# Mutational analysis of an antibody Fv against a colicin-like immunity protein

The target is the self-protective colicin-like immunity protein from Saccharopolyspora.

Target sequence: MNNVIDSLPPELQGVFIAVLREYDSGLLKSLRTSSEPSQDEREAVEEILSDAFSEHRDADGEPTDRGRLIDDALGKFLLRWPVEG

Starting Fv, numbered sequentially along each chain: VH: EVQLVESGGGLVQPGGSLRLSCVASGLTIKGLLMSWVRQAPGKGLEWVSAIKGLWDKTYYSDSVKGRFTISRDSSMNTLYLQMDSLRVEDTAVYFCARDVAGPDSNPENDNIFLDYWGQGTLVTVSS VL: QSVVTQPPSVSAAPGQKVTISCSGGSFDLEDATVSWYQQLPGTAPKLLIYDNNKRASGIPDRFSGSKSGTSATLDITGLQTGDEADYYCGTYDNSQKRFVFGGGTKLTVL

In silico complex, binder last:
């Protein structure tokens, strides 16, 4: 397991990459080349994936299938790399 | 400095209700896995409940399922445990804790441990 | 419910070593990761060891953990009277999405 993306389950990597590519490709590049995200990078991931999650709800306010994957990916990321301070 | 501070404990009769609060500072609880753990007088630690993710998935031990409800208010950075239909055996000190994962070679597994704990709040259920 | 087993008590004199065991009983520890918690009298638990053998911040190196097969151990060397506490192992049950504690071990320093 060499970089931050590799720490995610394979089924969550795709949505994580897709969201970051859309919102901040520089952050995606940094996470692919490091073994640990900085605190600023962790905050950015949390903000970006939270915003993306909020855009993926159905008419009843429930998350879509994609929304659930985004939430799972963020949750797995924050379990390993919590935001401190 | 990270702090977790529980409150809301007290004396209650069987069948009654209490709501516990856990206020976090120096630590953001939004989206995290957070747990309640209890300890009956003179006994060991027992995991009670956890909440996870932005959609607030909830998990309960069999001993409290159907009677306790975990929730949180991310804007107040506060975790709650609503305890209904209380029983004498629910008498315990209740702690909140943050769950985190360490490295694991299998990304399908979670290597979970509880790195920050509050000081606890006492719930006494007595007739 | 899964049962994780610890001896109920251990004791030794100041300066000596104790070993506290944690085994799975009906719960399989072989592929699980173990953490250890110290609870001083009248206080909240605190994390001592995570990831089987890594010390939490501020924990002196006379506390060490290890895991072999289905058993984990906490070793405490150079015992001090301030080490008198209850010690718990804990592990996460990935299949049930539940955290599990051992029954606890009371350490007495004679």
């Amino acid at each position: 397991m060499n970089n931050v993306i590799d720490s995610l389950p394979p089924e969550l990597q795709g949505v994580f990459i897709a969201v970051l590519r859309e919102y901040d490709s520089g952050l995606l590049k940094s996470l692919r080349t490091s073994s640990e995200p900085s605190q600023d990078e962790r905050e950015a991931v949390e903000e970006i994936l939270s915003d993306a999650f909020s855009e993926h709800r159905d008419a009843d306010g429930e998350p879509t299938d994609r929304g659930r994957l985004i939430d799972d990916a963020l949750g797995k990321f924050l379990l390993r790399w919590p935001v401190e301070g | 400095e990270v702090q977790l501070v529980e409150s809301g404990g007290g004396l209650v009769q069987p069948g009654g209700s209490l709501r516990l609060s856990c206020v976090a500072s120096g630590l953001t609880i939004k989206g995290l896995l957070m747990s309640w753990v209890r300890q009956a007088p003179g006994k060991g630690l027992e995991w009670v409940s956890a909440i996870k993710g932005l959609w607030d998935k909830t998990y309960y031990s069999d001993s409290v399922k159907g009677r306790f409800t975990i929730s949180r208010d991310s804007s107040m950075n506060t975790l709650y445990l609503q305890m209904d239909s209380l029983r004498v055996e629910d008498t315990a000190v209740y702690f909140c804790a943050r769950d985190v994962a360490g490295p694991d070679s299998n990304p399908e597994n979670d290597n979970i441990f509880l790195d920050y704990w509050g000081q606890g709040t006492l719930v006494t259920v007595s007739s | 419910q899964s049962v994780v087993t610890q001896p109920p008590s251990v004791s030794a004199a100041p300066g000596q070593k104790v070993t506290i065991s944690c085994s799975g009983g009906s719960f399989d520890l072989e592929d699980a990761t173990v953490s250890w918690y110290q609870q001083l009298p009248g206080t909240a638990p605190k994390l001592l060891i995570y990831d089987n053998n890594k010390r939490a911040s501020g924990i002196p190196d006379r506390f060490s953990g290890s895991k072999s097969g289905t058993s984990a151990t906490l070793d405490i060397t150079g015992l001090q009277t301030g080490d008198e506490a209850d010690y718990y192992c804990g592990t996460y049950d990935n299949s049930q999405k539940r955290f599990v504690f051992g029954g606890g071990t009371k350490l007495t320093v004679l």

All structures and binding effects described here are computed predictions, not measurements.

## 1. Heavy-chain p.Arg98Trp

The p.Arg98Trp variant shows greatly reduced predicted binding. In the starting baseline, Arg98 of CDR-H3 lies against target Pro82 and forms a salt bridge with target Glu84. The variant cannot be placed reliably on the target, perhaps because tryptophan lacks both the charge and the slender reach of arginine.

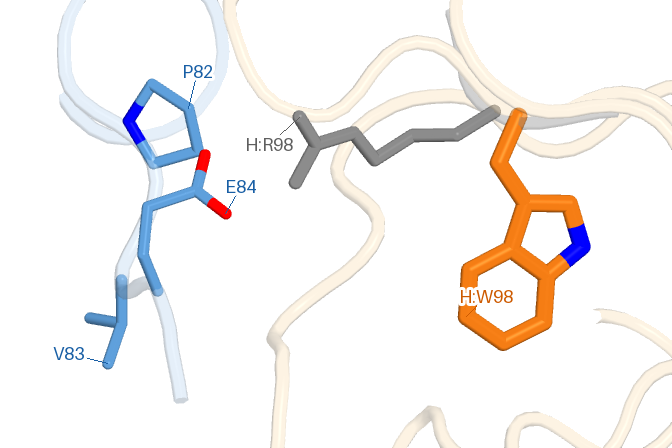
Heavy-chain p.Arg98Trp is overlaid on the baseline pose near target Pro82, Val83 and Glu84, with the old side chain gray, the new one orange and target residues blue. Here and below, any dashes link polar atoms that lie close in one sampled model; some don't hold up in repeat predictions, and the text doesn't count them.

## 2. Heavy-chain p.Arg98Lys and p.Asp99Asn

With p.Arg98Lys and p.Asp99Asn, we would expect much weaker binding than the baseline's. No dependable complex emerges. Lysine keeps the charge that pairs with target Glu84 but lacks arginine's broad hydrogen-bonding group, while Asp99 only grazes target Leu79 in the baseline. Either mutation could be responsible.

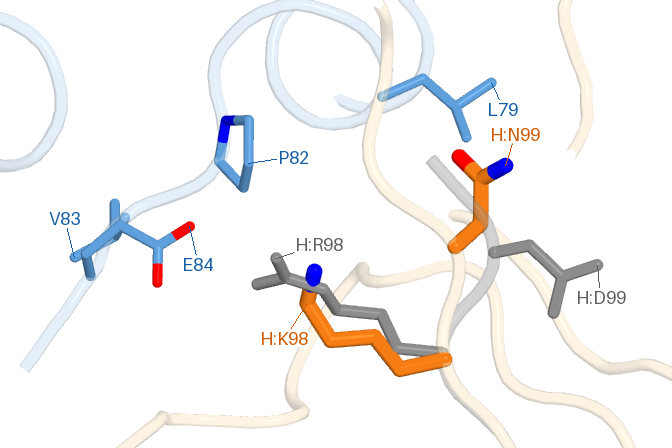
Heavy-chain p.Arg98Lys and p.Asp99Asn are overlaid on the baseline pose near target Leu79, Pro82 and Glu84.

## 3. Heavy-chain p.Lys57Ile and p.Glu108Lys

Carrying p.Lys57Ile and p.Glu108Lys, the Fv is probably a stronger binder than the baseline. CDR-H2 position 57 gives up a salt bridge to target Asp72, and CDR-H3 position 108 sheds a negative charge close to target Glu11. Neither new residue makes a lasting contact, but heavy-chain Thr28 now packs against target Val83 and hydrogen-bonds to it, backbone to backbone. Relief of repulsion may contribute, although the mutations cannot be credited separately. Both enter the baseline.

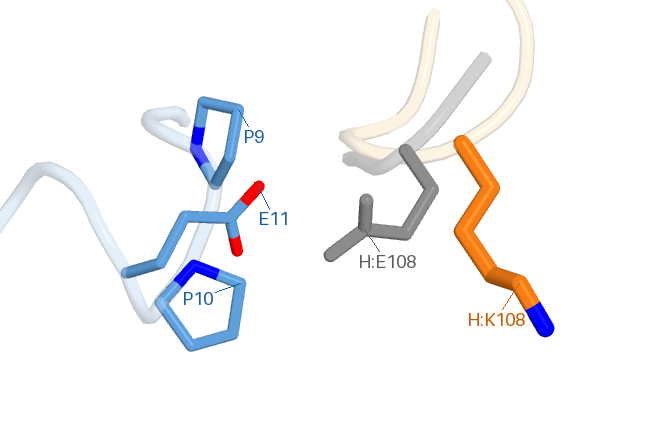
Heavy-chain p.Glu108Lys is shown with target Pro9, Pro10 and Glu11.

## 4. Light-chain p.Lys97His

The p.Lys97His variant is predicted to lose much of its affinity. Lys97, in CDR-L3, has no persistent contact with the target, yet the variant's binding mode is uncertain. The contacts do not explain this result.

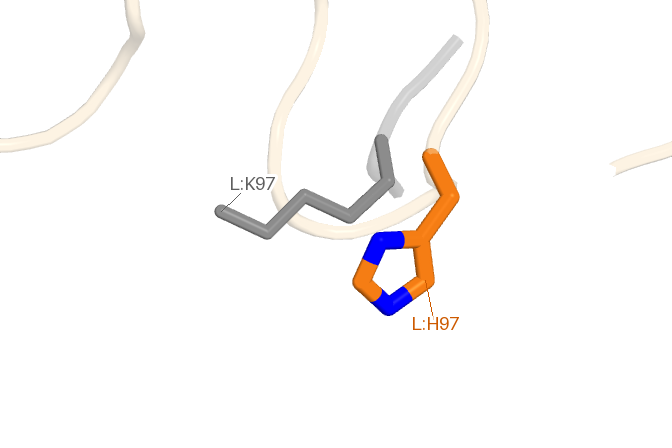
Light-chain p.Lys97His is overlaid on the baseline pose, with no target residue near enough to draw.

## 5. Heavy-chain p.Gly26Asn and p.Leu54Glu

If p.Gly26Asn and p.Leu54Glu are made, the Fv is expected to bind far worse. In the baseline, Gly26 of CDR-H1 shares a backbone hydrogen bond with target Gly85. Leu54 of CDR-H2 nestles against target Ser50, Phe53 and Leu74, its backbone bonded to target Asp71. The variant has no reliable pose. A carboxylate plausibly suits this largely nonpolar, acid-bordered patch poorly, but this design does not separate the mutations.

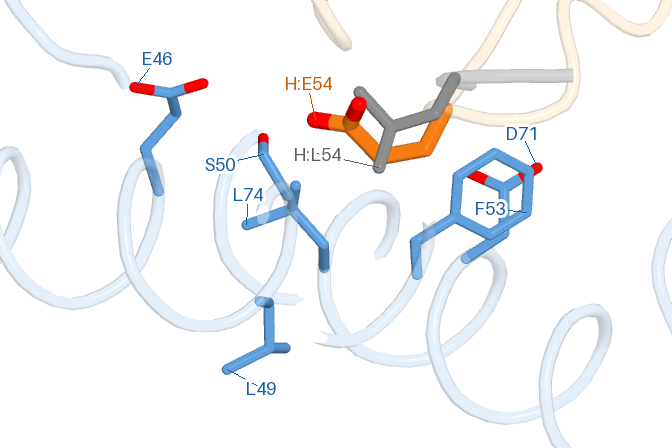
Heavy-chain p.Leu54Glu is overlaid on the baseline pose near target Ser50, Phe53, Asp71 and Leu74.

## 6. Heavy-chain p.Leu54Ile and p.Ala101Val

The design carrying p.Leu54Ile and p.Ala101Val falls far below the baseline in predicted binding. Ala101 of CDR-H3 rests on target Leu79 and hydrogen-bonds to its backbone. Both replacements stay hydrophobic but branch at the β-carbon, which could crowd this bond or the one between heavy-chain Leu54 and target Asp71. With no trustworthy complex, the cause remains unresolved.

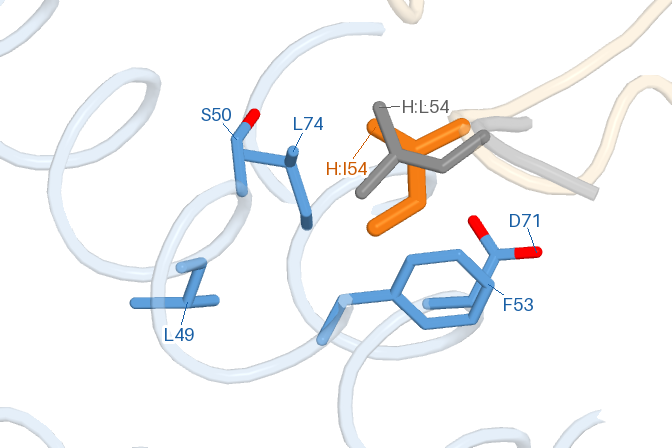
Heavy-chain p.Leu54Ile is overlaid on the baseline pose near target Phe53, Asp71 and Leu74.

## 7. Heavy-chain p.Asp110Ser

The p.Asp110Ser variant shows sharply reduced binding in the models. Asp110 of CDR-H3 forms a salt bridge with target Lys76, which neutral serine cannot reproduce. The variant is not confidently positioned, suggesting that the carboxylate helps hold the loop in place.

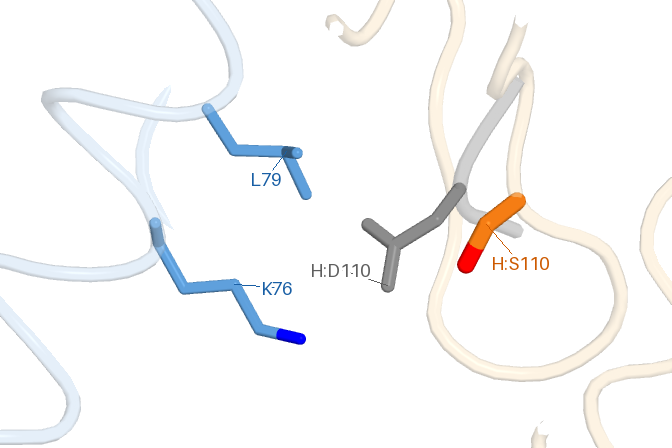
Heavy-chain p.Asp110Ser is shown with target Lys76 and Leu79.

## 8. Heavy-chain p.Leu32Gly and p.Trp55Phe

For p.Leu32Gly with p.Trp55Phe, we would expect binding to be far weaker. Leu32 of CDR-H1 covers target Leu78. Trp55 of CDR-H2 lies against target Phe53, Glu62 and Pro63, with a backbone hydrogen bond to target Asp71. Both mutations remove nonpolar surface, and either might account for the lack of a well-defined complex.

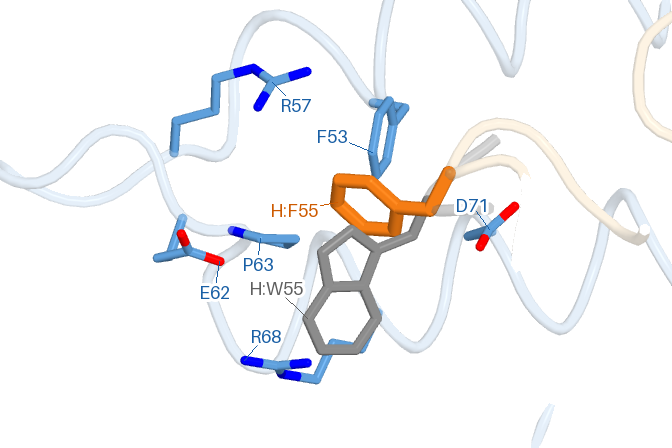
Heavy-chain p.Trp55Phe is shown with target Phe53, Glu62, Pro63 and Asp71.

## 9. Heavy-chain p.Pro103Glu

Carrying p.Pro103Glu, the Fv is probably a much weaker binder. Pro103 of CDR-H3 only brushes target Arg80. Glutamate might seem a natural partner for arginine, but no credible pose results. The loop may not accommodate a long acidic side chain here, although so light a contact explains little.

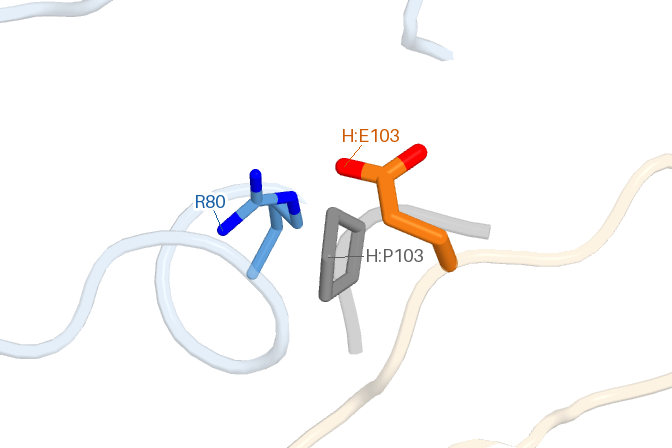
Heavy-chain p.Pro103Glu is overlaid on the baseline pose beside target Arg80.

## 10. Heavy-chain p.Gly26Asn

The p.Gly26Asn variant gains substantially in predicted affinity. Asn26 keeps the backbone hydrogen bond to target Gly85 and adds no contact, so the contacts do not account for the gain. Asparagine tolerates some backbone angles typical of glycine while being less flexible, and may steady CDR-H1. The result also points to p.Leu54Glu as the likely liability in design 5. Asn26 joins the baseline.

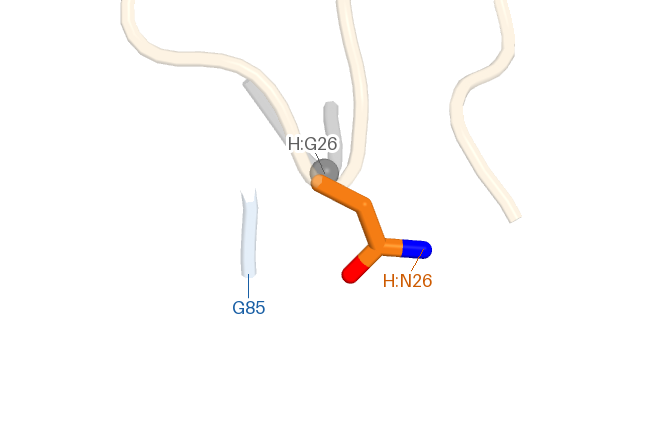
Heavy-chain p.Gly26Asn is shown with target Gly85.

## 11. Heavy-chain p.Trp55Thr and p.Arg98Leu

If p.Trp55Thr and p.Arg98Leu are made, the Fv is predicted to bind much worse. Threonine lacks the ring that meets target Phe53 and Pro63, and leucine cannot form the salt bridge to target Glu84. The variant's placement is unreliable, and the loss could stem from either site or both.

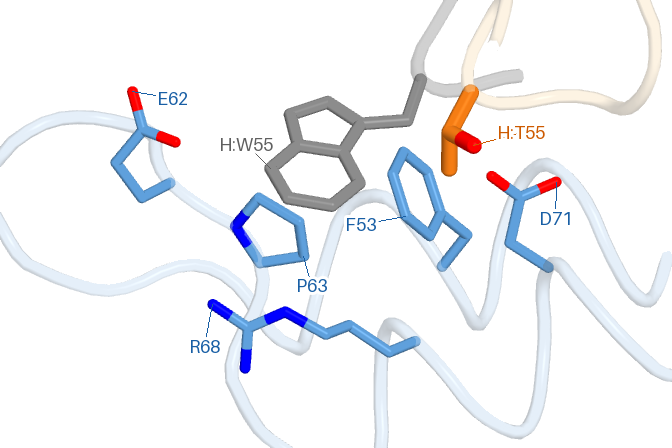
Heavy-chain p.Trp55Thr is overlaid on the baseline pose near target Phe53, Pro63 and Asp71.

## 12. Heavy-chain p.Asp110Phe

The design carrying p.Asp110Phe greatly underperforms the baseline in modelled binding. Asp110 here contacts target Leu79 as well as pairing with target Lys76. Phenylalanine offers more nonpolar surface but yields no convincing complex. As both a small polar and a large aromatic replacement fare badly, the missing charge is a plausible common cause.

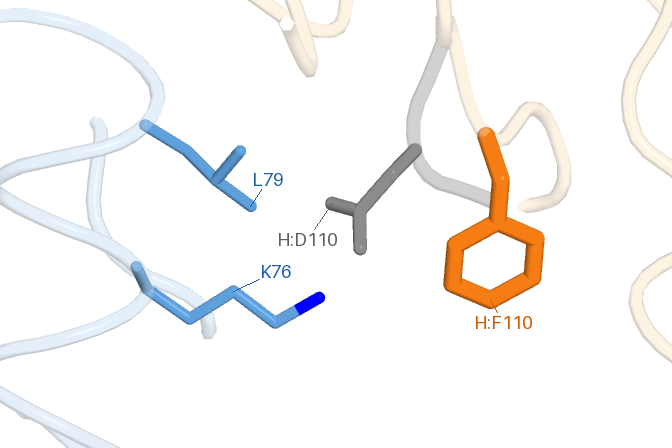
Heavy-chain p.Asp110Phe is overlaid on the baseline pose near target Lys76 and Leu79.

## 13. Heavy-chain p.Leu54Phe

The p.Leu54Phe variant shows a large drop in predicted binding. Leu54 fits among target Ser50, Phe53, Asp71 and Leu74, whereas the variant cannot be positioned with confidence. Together with the glutamate and isoleucine designs, both double mutants, this suggests that the site needs leucine's shape as well as its hydrophobicity.

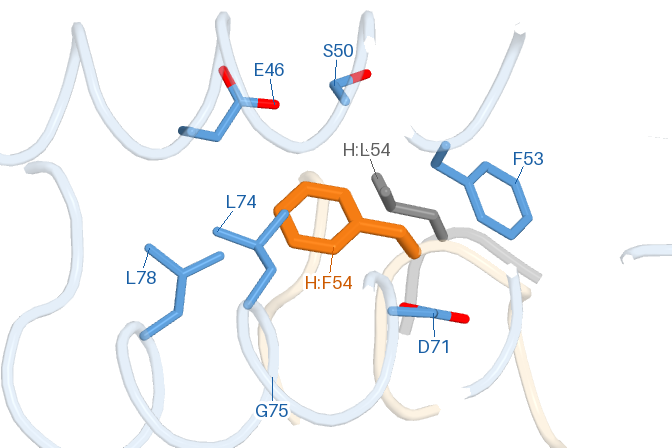
Heavy-chain p.Leu54Phe is overlaid on the baseline pose near target Ser50, Phe53, Asp71 and Leu74.

## 14. Heavy-chain p.Ile112Val

For p.Ile112Val, we would expect binding to be much weaker than the baseline's. Ile112 of CDR-H3 leans on target Leu79. Valine is just one carbon smaller, yet leaves the pose uncertain, which may reflect tight packing around this target leucine.

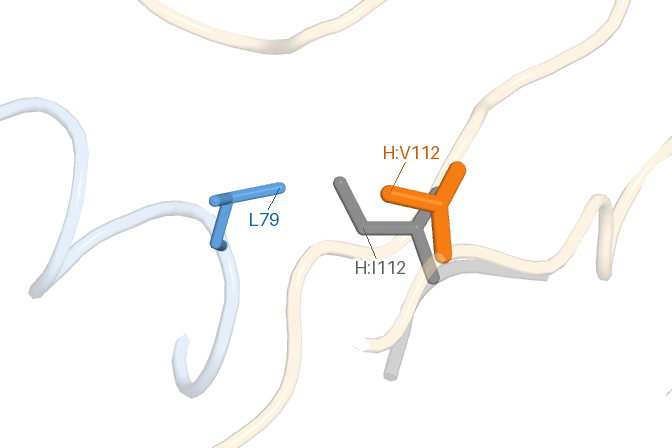
Heavy-chain p.Ile112Val is overlaid on the baseline pose beside target Leu79.

## 15. Heavy-chain p.Leu32Gly

Carrying p.Leu32Gly alone, the Fv is probably a far weaker binder. Glycine scarcely reaches target Leu78, and packing is also lost between heavy-chain Val2, Leu54 and Ile112 and target Glu84, Asp71 and Leu79, respectively. Heavy-chain Arg98 gains packing against target Glu84, but heavy-chain Asp115 now lies near that like charge. Leu32 thus appears to seat the wider interface. Its loss could suffice to explain design 8, leaving the effect of p.Trp55Phe unknown.

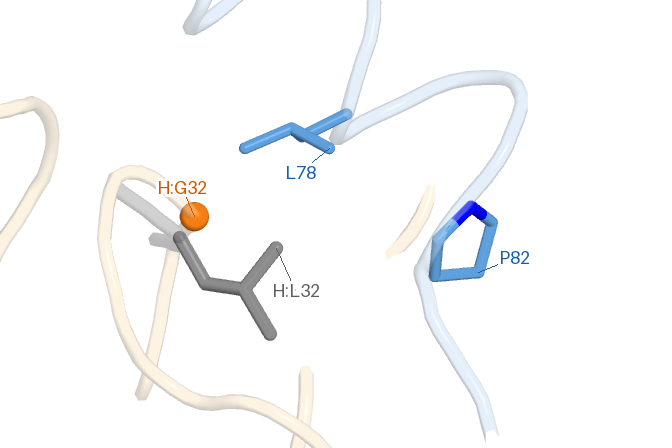
Heavy-chain p.Leu32Gly is shown with target Leu78 and Pro82.

## 16. Heavy-chain p.Asp99His

The p.Asp99His variant gains predicted affinity. Like aspartate, histidine at this CDR-H3 position only skims target Leu79, so the contacts offer no explanation. An effect on loop conformation or on charge near an acidic target is possible. Aspartate is evidently dispensable, which hints at p.Arg98Lys as the problem in design 2, although p.Asp99Asn is untested alone. His99 enters the baseline.

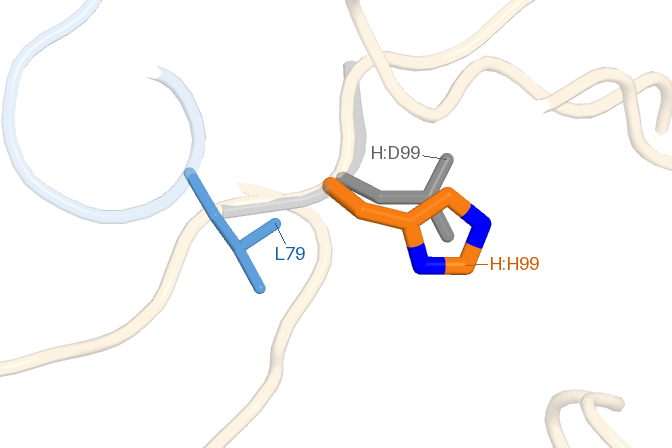
Heavy-chain p.Asp99His is shown with target Leu79.

## 17. Heavy-chain p.Pro103Ala

If p.Pro103Ala is made, the Fv is expected to bind about equally well. Pro103 rests against target Arg80 in this baseline, whereas alanine makes only marginal contact. The ring therefore seems unnecessary, and glutamate's length or charge more likely explains design 9. The baseline retains proline.

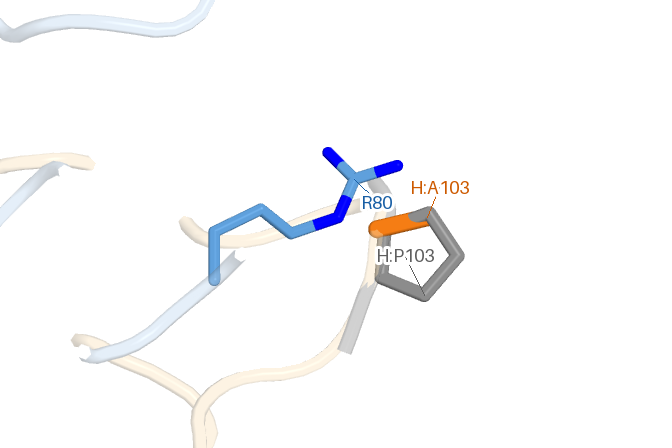
Heavy-chain p.Pro103Ala is shown with target Arg80.

## Final design and requirements of the target

The best design is design 16, which carries heavy-chain p.Gly26Asn, p.Lys57Ile, p.Asp99His and p.Glu108Lys. It is predicted to bind far better than the starting Fv, through a confidently modelled interface.

Final sequence: VH: EVQLVESGGGLVQPGGSLRLSCVASNLTIKGLLMSWVRQAPGKGLEWVSAIKGLWDITYYSDSVKGRFTISRDSSMNTLYLQMDSLRVEDTAVYFCARHVAGPDSNPKNDNIFLDYWGQGTLVTVSS VL: QSVVTQPPSVSAAPGQKVTISCSGGSFDLEDATVSWYQQLPGTAPKLLIYDNNKRASGIPDRFSGSKSGTSATLDITGLQTGDEADYYCGTYDNSQKRFVFGGGTKLTVL

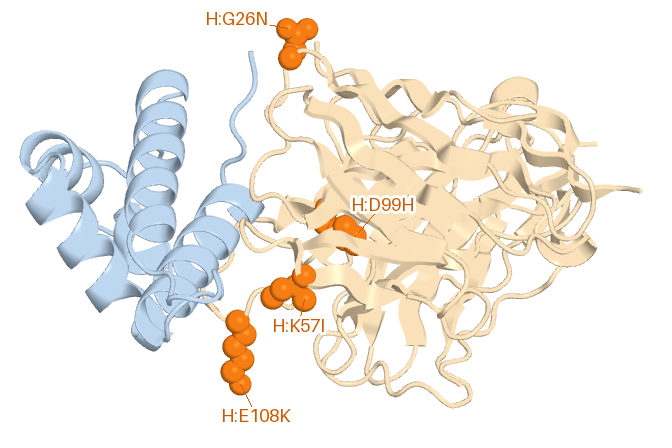
The final complex shows the target in pale blue and the Fv in pale orange, with mutated side chains as orange spheres.

The predictions favor closely fitted heavy-chain nonpolar residues on the target's helices: Leu54 at target Phe53 and Leu74, Leu32 at target Leu78, and Ile112 at target Leu79. Heavy-chain Leu33, Trp55 and Ala101 complete this surface, although none is mutated alone.

Along the target's C-terminal loop, the models favor heavy-chain Arg98 paired with target Glu84, and backbone hydrogen bonds from heavy-chain Asn26 and Thr28 to target Gly85 and Val83. Heavy-chain Lys30 supplies an untested salt bridge to target Glu46. Heavy-chain Asp110 is also worth keeping, although its bridge to target Lys76 is not among the final contacts.

The predicted gains come from peripheral positions, with no new side-chain contact at the mutated sites. The models disfavor shrinking or enlarging the core aliphatic residues, replacing heavy-chain Arg98 or Asp110, and placing glutamate at heavy-chain position 103, where proline or alanine serves. They also disfavor histidine at light-chain position 97, despite the absence of a steady target contact there.